Researcher: An arginine stands out beside a largely hydrophobic patch on the target, an H-type lectin domain-containing protein from a Pseudomonadota bacterium.

The target's sequence: MTRVRASATTTALAASLVVKADRGTLYGLTGYNNRSSSQFIQIHDASSLPADAAVPTIVFQVPATSPFSLDYNEGREFQVGIVVSNSSTAATKTIGSADCWFDVQYI

The starting nanobody: QVQLVESVGGLVQPGDSLRLSCAASGPTFDDYSFAWFRQVPGKEREFVSHINYSDFALYADSVEGRFTISRDSAKRTVYLQMNTLAPEDTAAYYCAANRYPYEISTPPSRLDSWGQGTLVTVSS

Predicted starting complex, target first:
Amino acid sequence: MTRVRASATTTALAASLVVKADRGTLYGLTGYNNRSSSQFIQIHDASSLPADAAVPTIVFQVPATSPFSLDYNEGREFQVGIVVSNSSTAATKTIGSADCWFDVQYI
Amino acid sequence: QVQLVESVGGLVQPGDSLRLSCAASGPTFDDYSFAWFRQVPGKEREFVSHINYSDFALYADSVEGRFTISRDSAKRTVYLQMNTLAPEDTAAYYCAANRYPYEISTPPSRLDSWGQGTLVTVSS
Repeated sequence: MTRVRASATTTALAASLVVKADRGTLYGLTGYNNRSSSQFIQIHDASSLPADAAVPTIVFQVPATSPFSLDYNEGREFQVGIVVSNSSTAATKTIGSADCWFDVQYI
Repeated sequence: QVQLVESVGGLVQPGDSLRLSCAASGPTFDDYSFAWFRQVPGKEREFVSHINYSDFALYADSVEGRFTISRDSAKRTVYLQMNTLAPEDTAAYYCAANRYPYEISTPPSRLDSWGQGTLVTVSS
């Protein structure tokens, strides 16, 4: 049986995307920050969007009106699930406006 | 494979400060995120702090406000500044490297490069 990578993508500007509600493997994230200021992009090991103040697994900053990408050549395992979100704070989640595009490759 | 060496710890008094450093050699320093853990004999290693490539840091509740993690790419070194030390901070301190540079929250089982550890003793 051959495992086939899936894609999860936003169909409208969003603040978050539940990529997979069960354990999985992240291979790639691309997106766009449509906000006129910088913000943070976070990836959470969770089966649904966690409450604000949650600590992300991964965080990076994206400039205003800019694309972003991360690639995991060998995949990065998530034990509970995979959720991406924007945030106005780095080390904890403070959800922002629906102003991002997300496109995620995973298993 | 990154190699990690912690500085010599020490014996200090309550309220004192101490700075630990962790020298990294081998592959590109900026391809990693780094963490500090500590261990009291007979207990499991306890998370202290993690810093990613973008300099975003996470701290355990017990040290937040007192400890500061930092990194210096030019010197290939990670630091832990420990202020207002108390007897409960007595432990062996370990630095660790994570091959995923943007992570700030990683369990110890996923950290595959560890230093040898350095003892910090806070007397009462």

Modeller: That is the target's R76, numbering each chain sequentially rather than by an antibody scheme. All structures and binding effects here are computed, with no laboratory measurement behind them. Each mutant is compared with the template, the best design so far.

Researcher: In the binder's CDR3, R110 sits near the like charge of target R76. I can only afford mutants that improve binding. Does R110K qualify?

Modeller: It doesn't; predicted binding is flat, so the template stays. Lysine forms a salt bridge with target E77, but keeping a positive charge in this area may offset that.

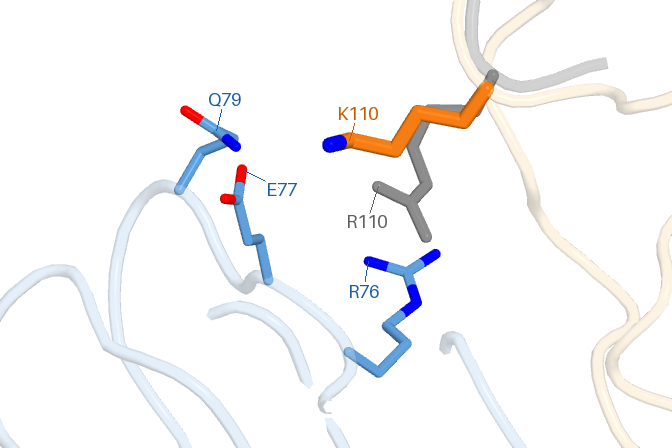
R110K near target R76, E77 and Q79, with the old side chain gray, the new one orange and target residues blue. Each close-up shows one of several predicted models, with close polar atoms joined by dashes; only those that persist from model to model count as bonds in the text.

Researcher: In CDR2, N52 hydrogen-bonds to the backbone of target V59, and A57 grazes target A91. Is binding worse or better with N52W plus A57Y?

Modeller: Far worse, the model predicts, with no reliable pose. Tryptophan probably can't reproduce asparagine's bond, and either ring could crowd the interface.

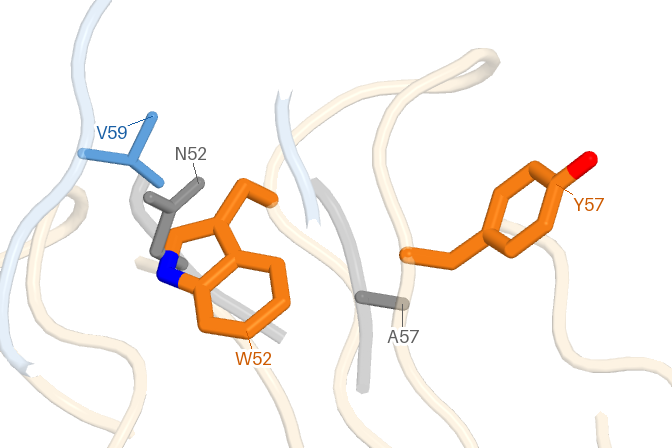
N52W and A57Y, with target V59.

Researcher: CDR2's L58 rests against target V55. What's L58F likely to do to binding?

Modeller: Likely diminish it, and the predicted pose becomes uncertain. A flat ring may suit that small valine less well than leucine does.

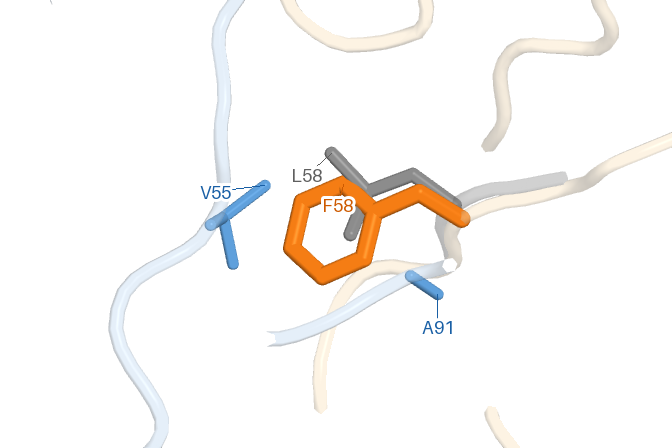
L58F, with target V55 and A91.

Researcher: CDR3's E103 lies against target T57 and I58 and forms a salt bridge with R76. Does E103Y earn a place in my budget?

Modeller: It doesn't; predicted binding falls sharply, and no convincing pose emerges. Tyrosine removes the negative charge that pairs with R76, the likely cause.

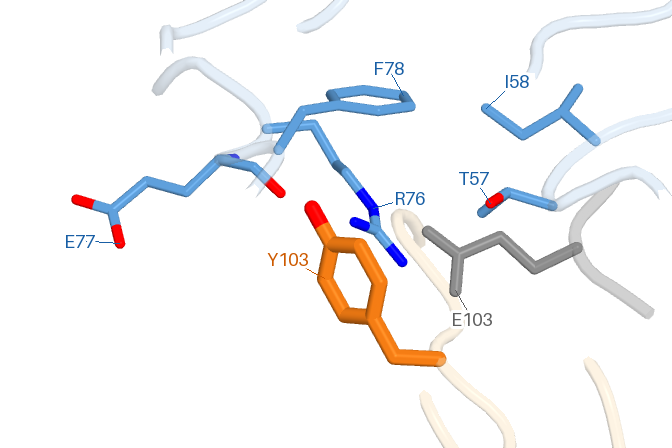
E103Y laid onto the template's pose, with target T57, I58 and R76.

Researcher: S54 in CDR2 has no consistent target contact. Worse or better with S54D?

Modeller: Better, by prediction, so this becomes the template. Aspartate brushes target F60 and Q61, and binder Y100 gains a hydrogen bond to the backbone of target G75. The carboxylate may help settle the loop, though such light contact explains little.

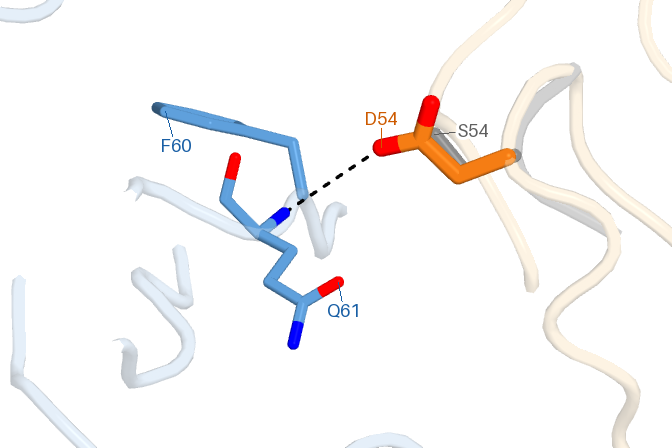
S54D, with target F60 and Q61.

Researcher: CDR2's F56 covers target F40, V59, Q61 and A90. CDR3's I104 touches target P56, V59 and A91, and pairs backbones with T57. What are F56L and I104P together likely to do?

Modeller: Greatly diminish predicted binding, leaving no trustworthy pose. Proline is my suspect, since it lacks the amide hydrogen used in backbone pairing, but this mutant can't separate the edits.

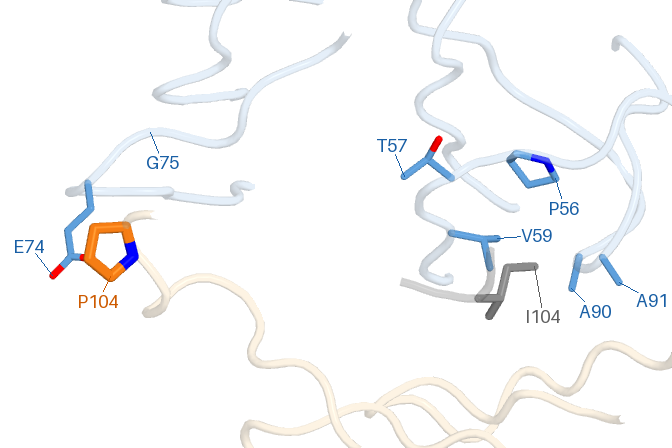
I104P laid onto the template's pose, with target P56, T57, V59 and A91.

Researcher: F56 still covers that patch, while CDR3's Y100 leans on target Y72 and R76 and bonds to G75. Does F56M with Y100F qualify as an improvement?

Modeller: It qualifies; predicted binding goes up, and both edits enter the template. M56 keeps target F40, V59 and A90 but loses Q61. F100 keeps Y72 and R76 without the G75 bond. A flexible methionine may fit the hydrophobic patch more comfortably, though either edit could be responsible.

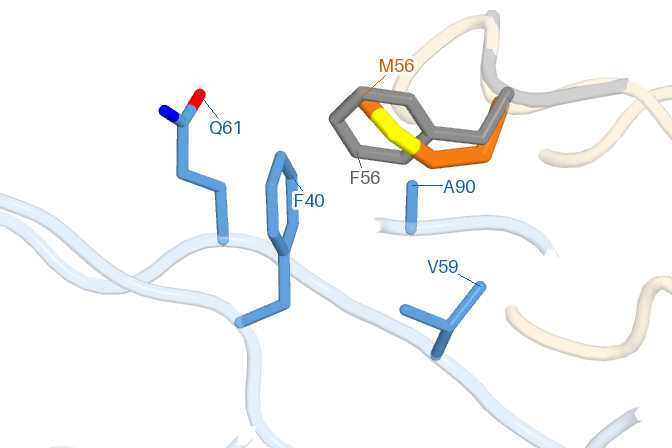
F56M, with target F40, V59, Q61 and A90.

Researcher: CDR3's Y102 pairs backbones with target V59 and nestles against F60 and L70, while I104 pairs with T57. Is Y102R plus I104V worse or better?

Modeller: Much worse in the prediction, with no dependable pose. Arginine brings charge to a hydrophobic surface and valine shortens a packing side chain; either could hurt.

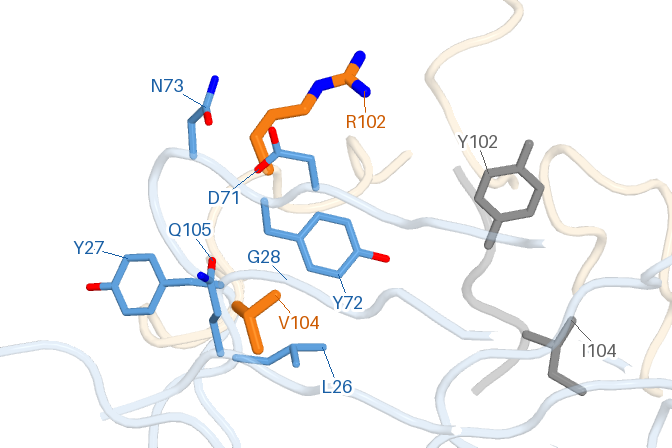
Y102R and I104V laid onto the template's pose, with target D71, Y72 and N73.

Researcher: Binder F100 sits on target Y72 and R76, and Y102 on F60 and L70. What should F100E with Y102D do?

Modeller: Likely weaken binding severely; the model can't place the binder with confidence. Acids might seem attractive near R76, but losing both rings probably sacrifices too much nonpolar packing.

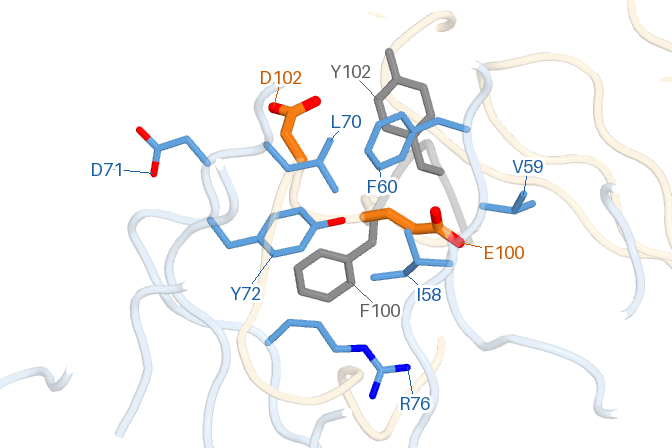
F100E and Y102D laid onto the template's pose, with target F60, L70, Y72 and R76.

Researcher: Starting from those same two rings and their contacts, is F100V with Y102R worth paying for?

Modeller: It isn't; predicted binding drops steeply, and the pose is unresolved. Valine is hydrophobic but may be too short to reach target Y72, and arginine again replaces the ring facing F60 and L70.

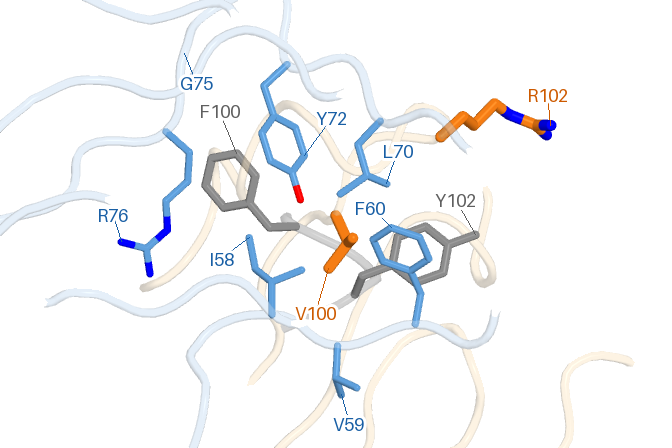
F100V and Y102R laid onto the template's pose, with target F60, L70, Y72 and R76.

Researcher: Binder Y102 pairs with target V59, and R110 remains near target R76. Do Y102P and R110T make binding worse or better?

Modeller: Far worse, most likely, with no credible predicted pose. Proline removes both the ring and the backbone amide hydrogen, which could mask any effect of threonine.

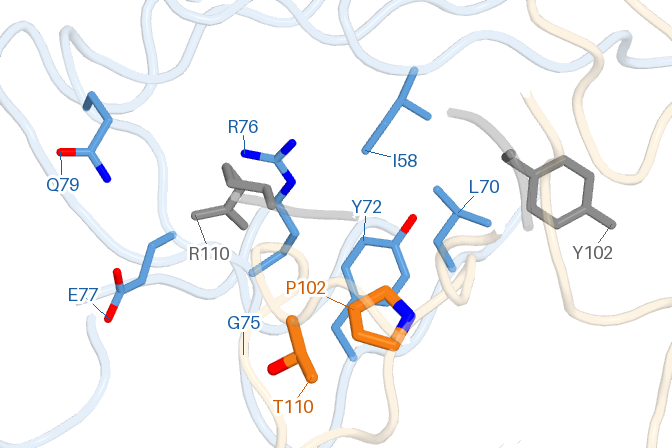
Y102P and R110T laid onto the template's pose, with target L70, Y72 and R76.

Researcher: Back in CDR2, A57 skims target A91 and L58 meets target V55. What's A57V with L58I likely to do?

Modeller: Diminish binding, the model suggests. Both positions keep their partners, so contacts don't explain it. Two side chains branching close to the backbone might strain the loop.

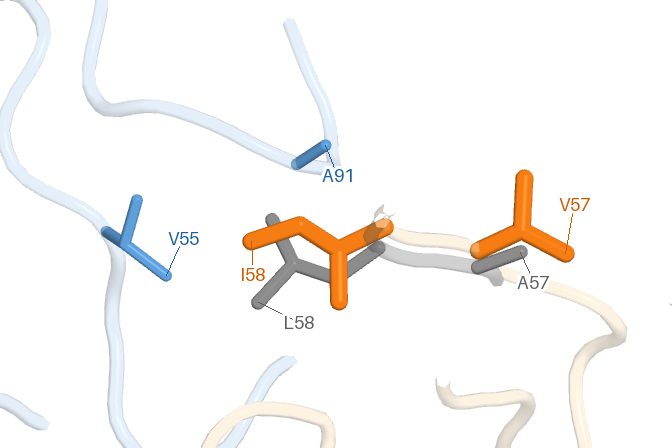
A57V and L58I, with target V55 and A91.

Researcher: Binder I104 lies against target P56, V59 and A91, and its neighbor S105 lightly touches V55, P56 and T57. Does I104L plus S105H make the cut?

Modeller: It doesn't; predicted binding goes down a long way. Leucine keeps isoleucine's contacts, including the backbone bond, and histidine grazes target T57 and R76. Binder E103 shifts its packing from T57 to R76. The loop may be disturbed, but these small shifts hardly account for such a loss.

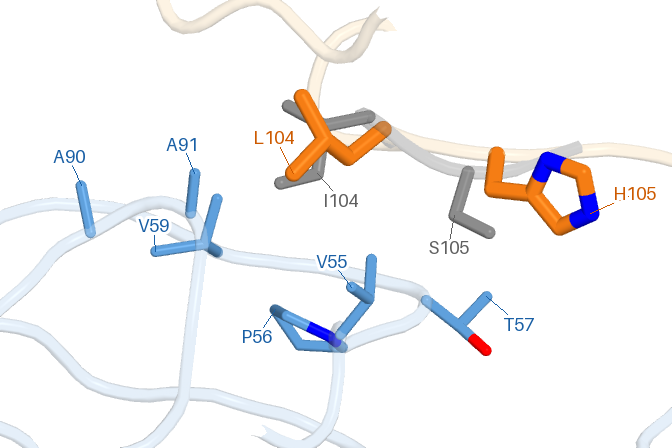
I104L and S105H, with target P56, T57, V59 and A91.

Researcher: With binder A57 still by target A91 and L58 on V55, is A57N plus L58F worse or better?

Modeller: Worse, as modelled. Both contacts survive, and binder R110 now presses against target R76. Phenylalanine can therefore reach V55, but L58F also lost ground alone, so it plausibly contributes here.

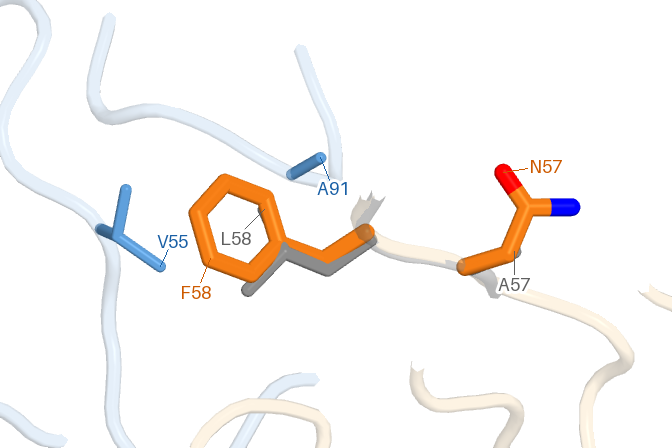
A57N and L58F, with target V55 and A91.

Researcher: Binder F100 packs against target Y72 and R76. What's the reversal, F100Y, likely to do?

Modeller: Likely nothing to predicted binding, so F100 stays. The hydrogen bond to target G75 returns without clear benefit. The ring seems to be what matters, which points to F56M as the source of the earlier gain.

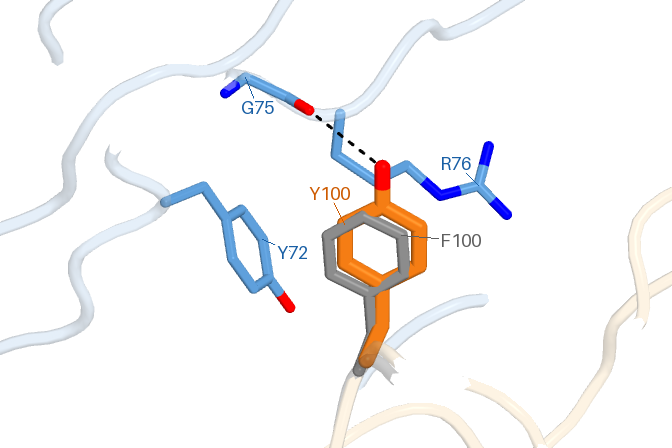
F100Y, with target Y72, G75 and R76.

Researcher: Binder M56 contacts target F40, V59 and A90, and R110 faces target R76. Does M56L with R110D deserve my budget?

Modeller: It does; predicted binding rises, and this is the new template. Leucine keeps those partners and adds target F60. D110 has no stable contact but removes the like charge near R76. Better packing, less repulsion or both could explain it. Leucine's fit here also points to I104P as the problem in the earlier F56L mutant.

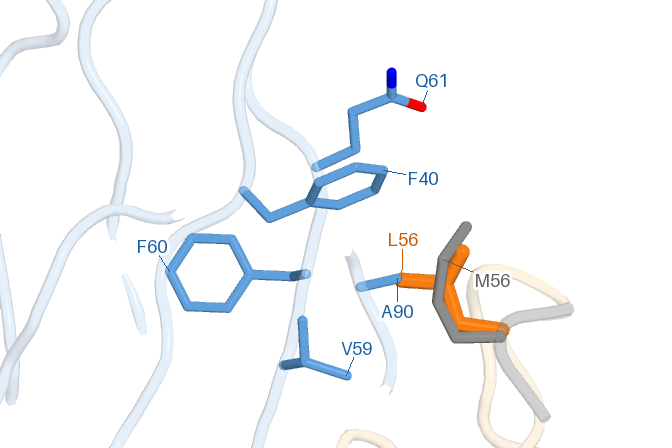
M56L, with target F40, V59, F60 and A90.

Researcher: Binder L58 touches target V55, and Y102 touches F60 and L70. On this template, is L58F plus Y102R worse or better?

Modeller: Far worse by prediction, with no pose to rely on. Both edits have appeared only in weaker mutants, and the loss probably reflects poorer packing at one or both positions.

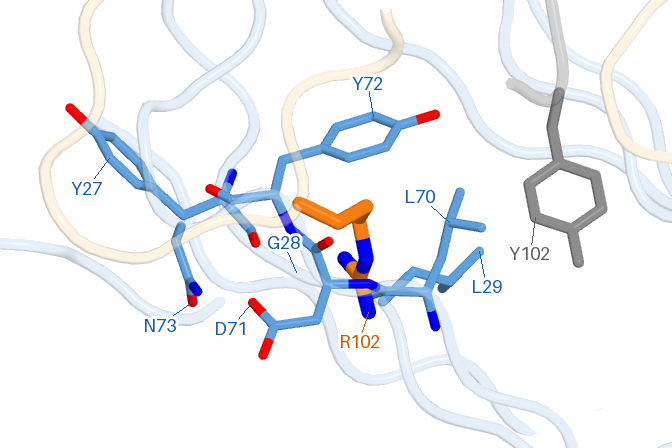
Y102R laid onto the template's pose, with target L70, D71 and Y72.

Researcher: Binder A57 just reaches target A91, and E103 bridges to target R76. What's A57S with E103R likely to do?

Modeller: Sharply diminish predicted binding, leaving the pose in doubt. Arginine swaps attraction to R76 for likely repulsion. That fits the result for E103Y, though serine's share is unknown.

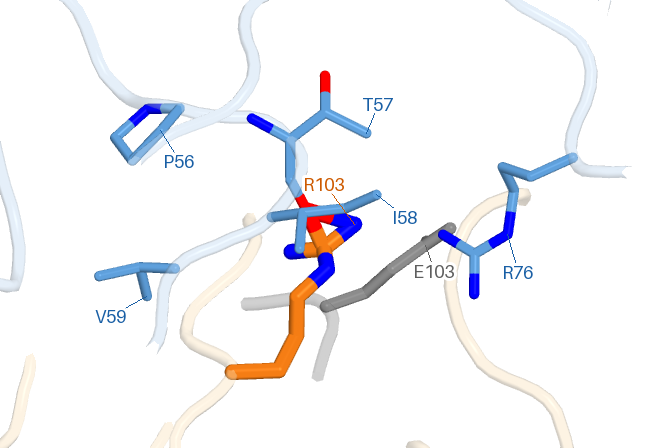
E103R, with target T57, I58 and R76.

Researcher: Which design comes out best overall?

Modeller: The one carrying S54D, F56L, Y100F and R110D, predicted to bind far better than the start, with a confident interface. Its D54 now packs against target F60 and hydrogen-bonds to the backbone of Q61, while its R99 forms a salt bridge with target E74.

Its sequence: QVQLVESVGGLVQPGDSLRLSCAASGPTFDDYSFAWFRQVPGKEREFVSHINYDDLALYADSVEGRFTISRDSAKRTVYLQMNTLAPEDTAAYYCAANRFPYEISTPPSDLDSWGQGTLVTVSS

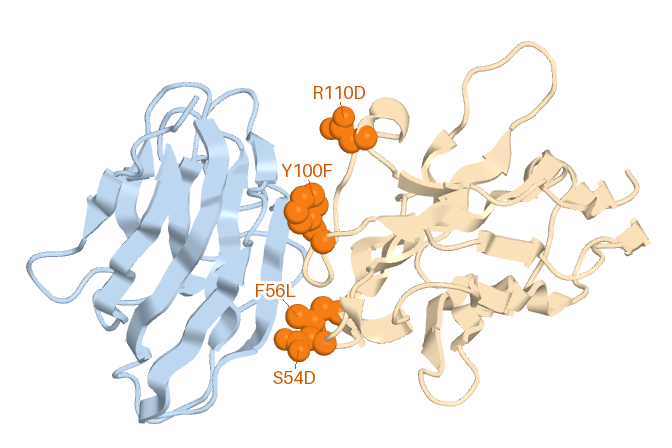
The final complex, with the target pale blue, the binder pale orange and side chains that differ from the start as orange spheres.

Researcher: So what does this target want from a binder?

Modeller: The predictions favor a CDR3 that pairs backbones with the target's strand, Y102 with V59 and I104 with T57, while their side chains cover nearby hydrophobic residues. Between them, binder 103 needs a negative charge for target R76, and 100 suits an aromatic ring against Y72 and R76, hydroxyl optional. In CDR2, they favor aspartate at 54, leucine or methionine at 56 on the patch around target F40, and leucine at 58, with N52 and A57 retained. Position 110 accepts an acid.

They disfavor removing E103's charge, placing proline in the paired stretch, putting charge at 102, and enlarging 52, 57 or 58. Most of those warnings come from paired edits, so they are less certain than the ones isolated by E103Y and L58F.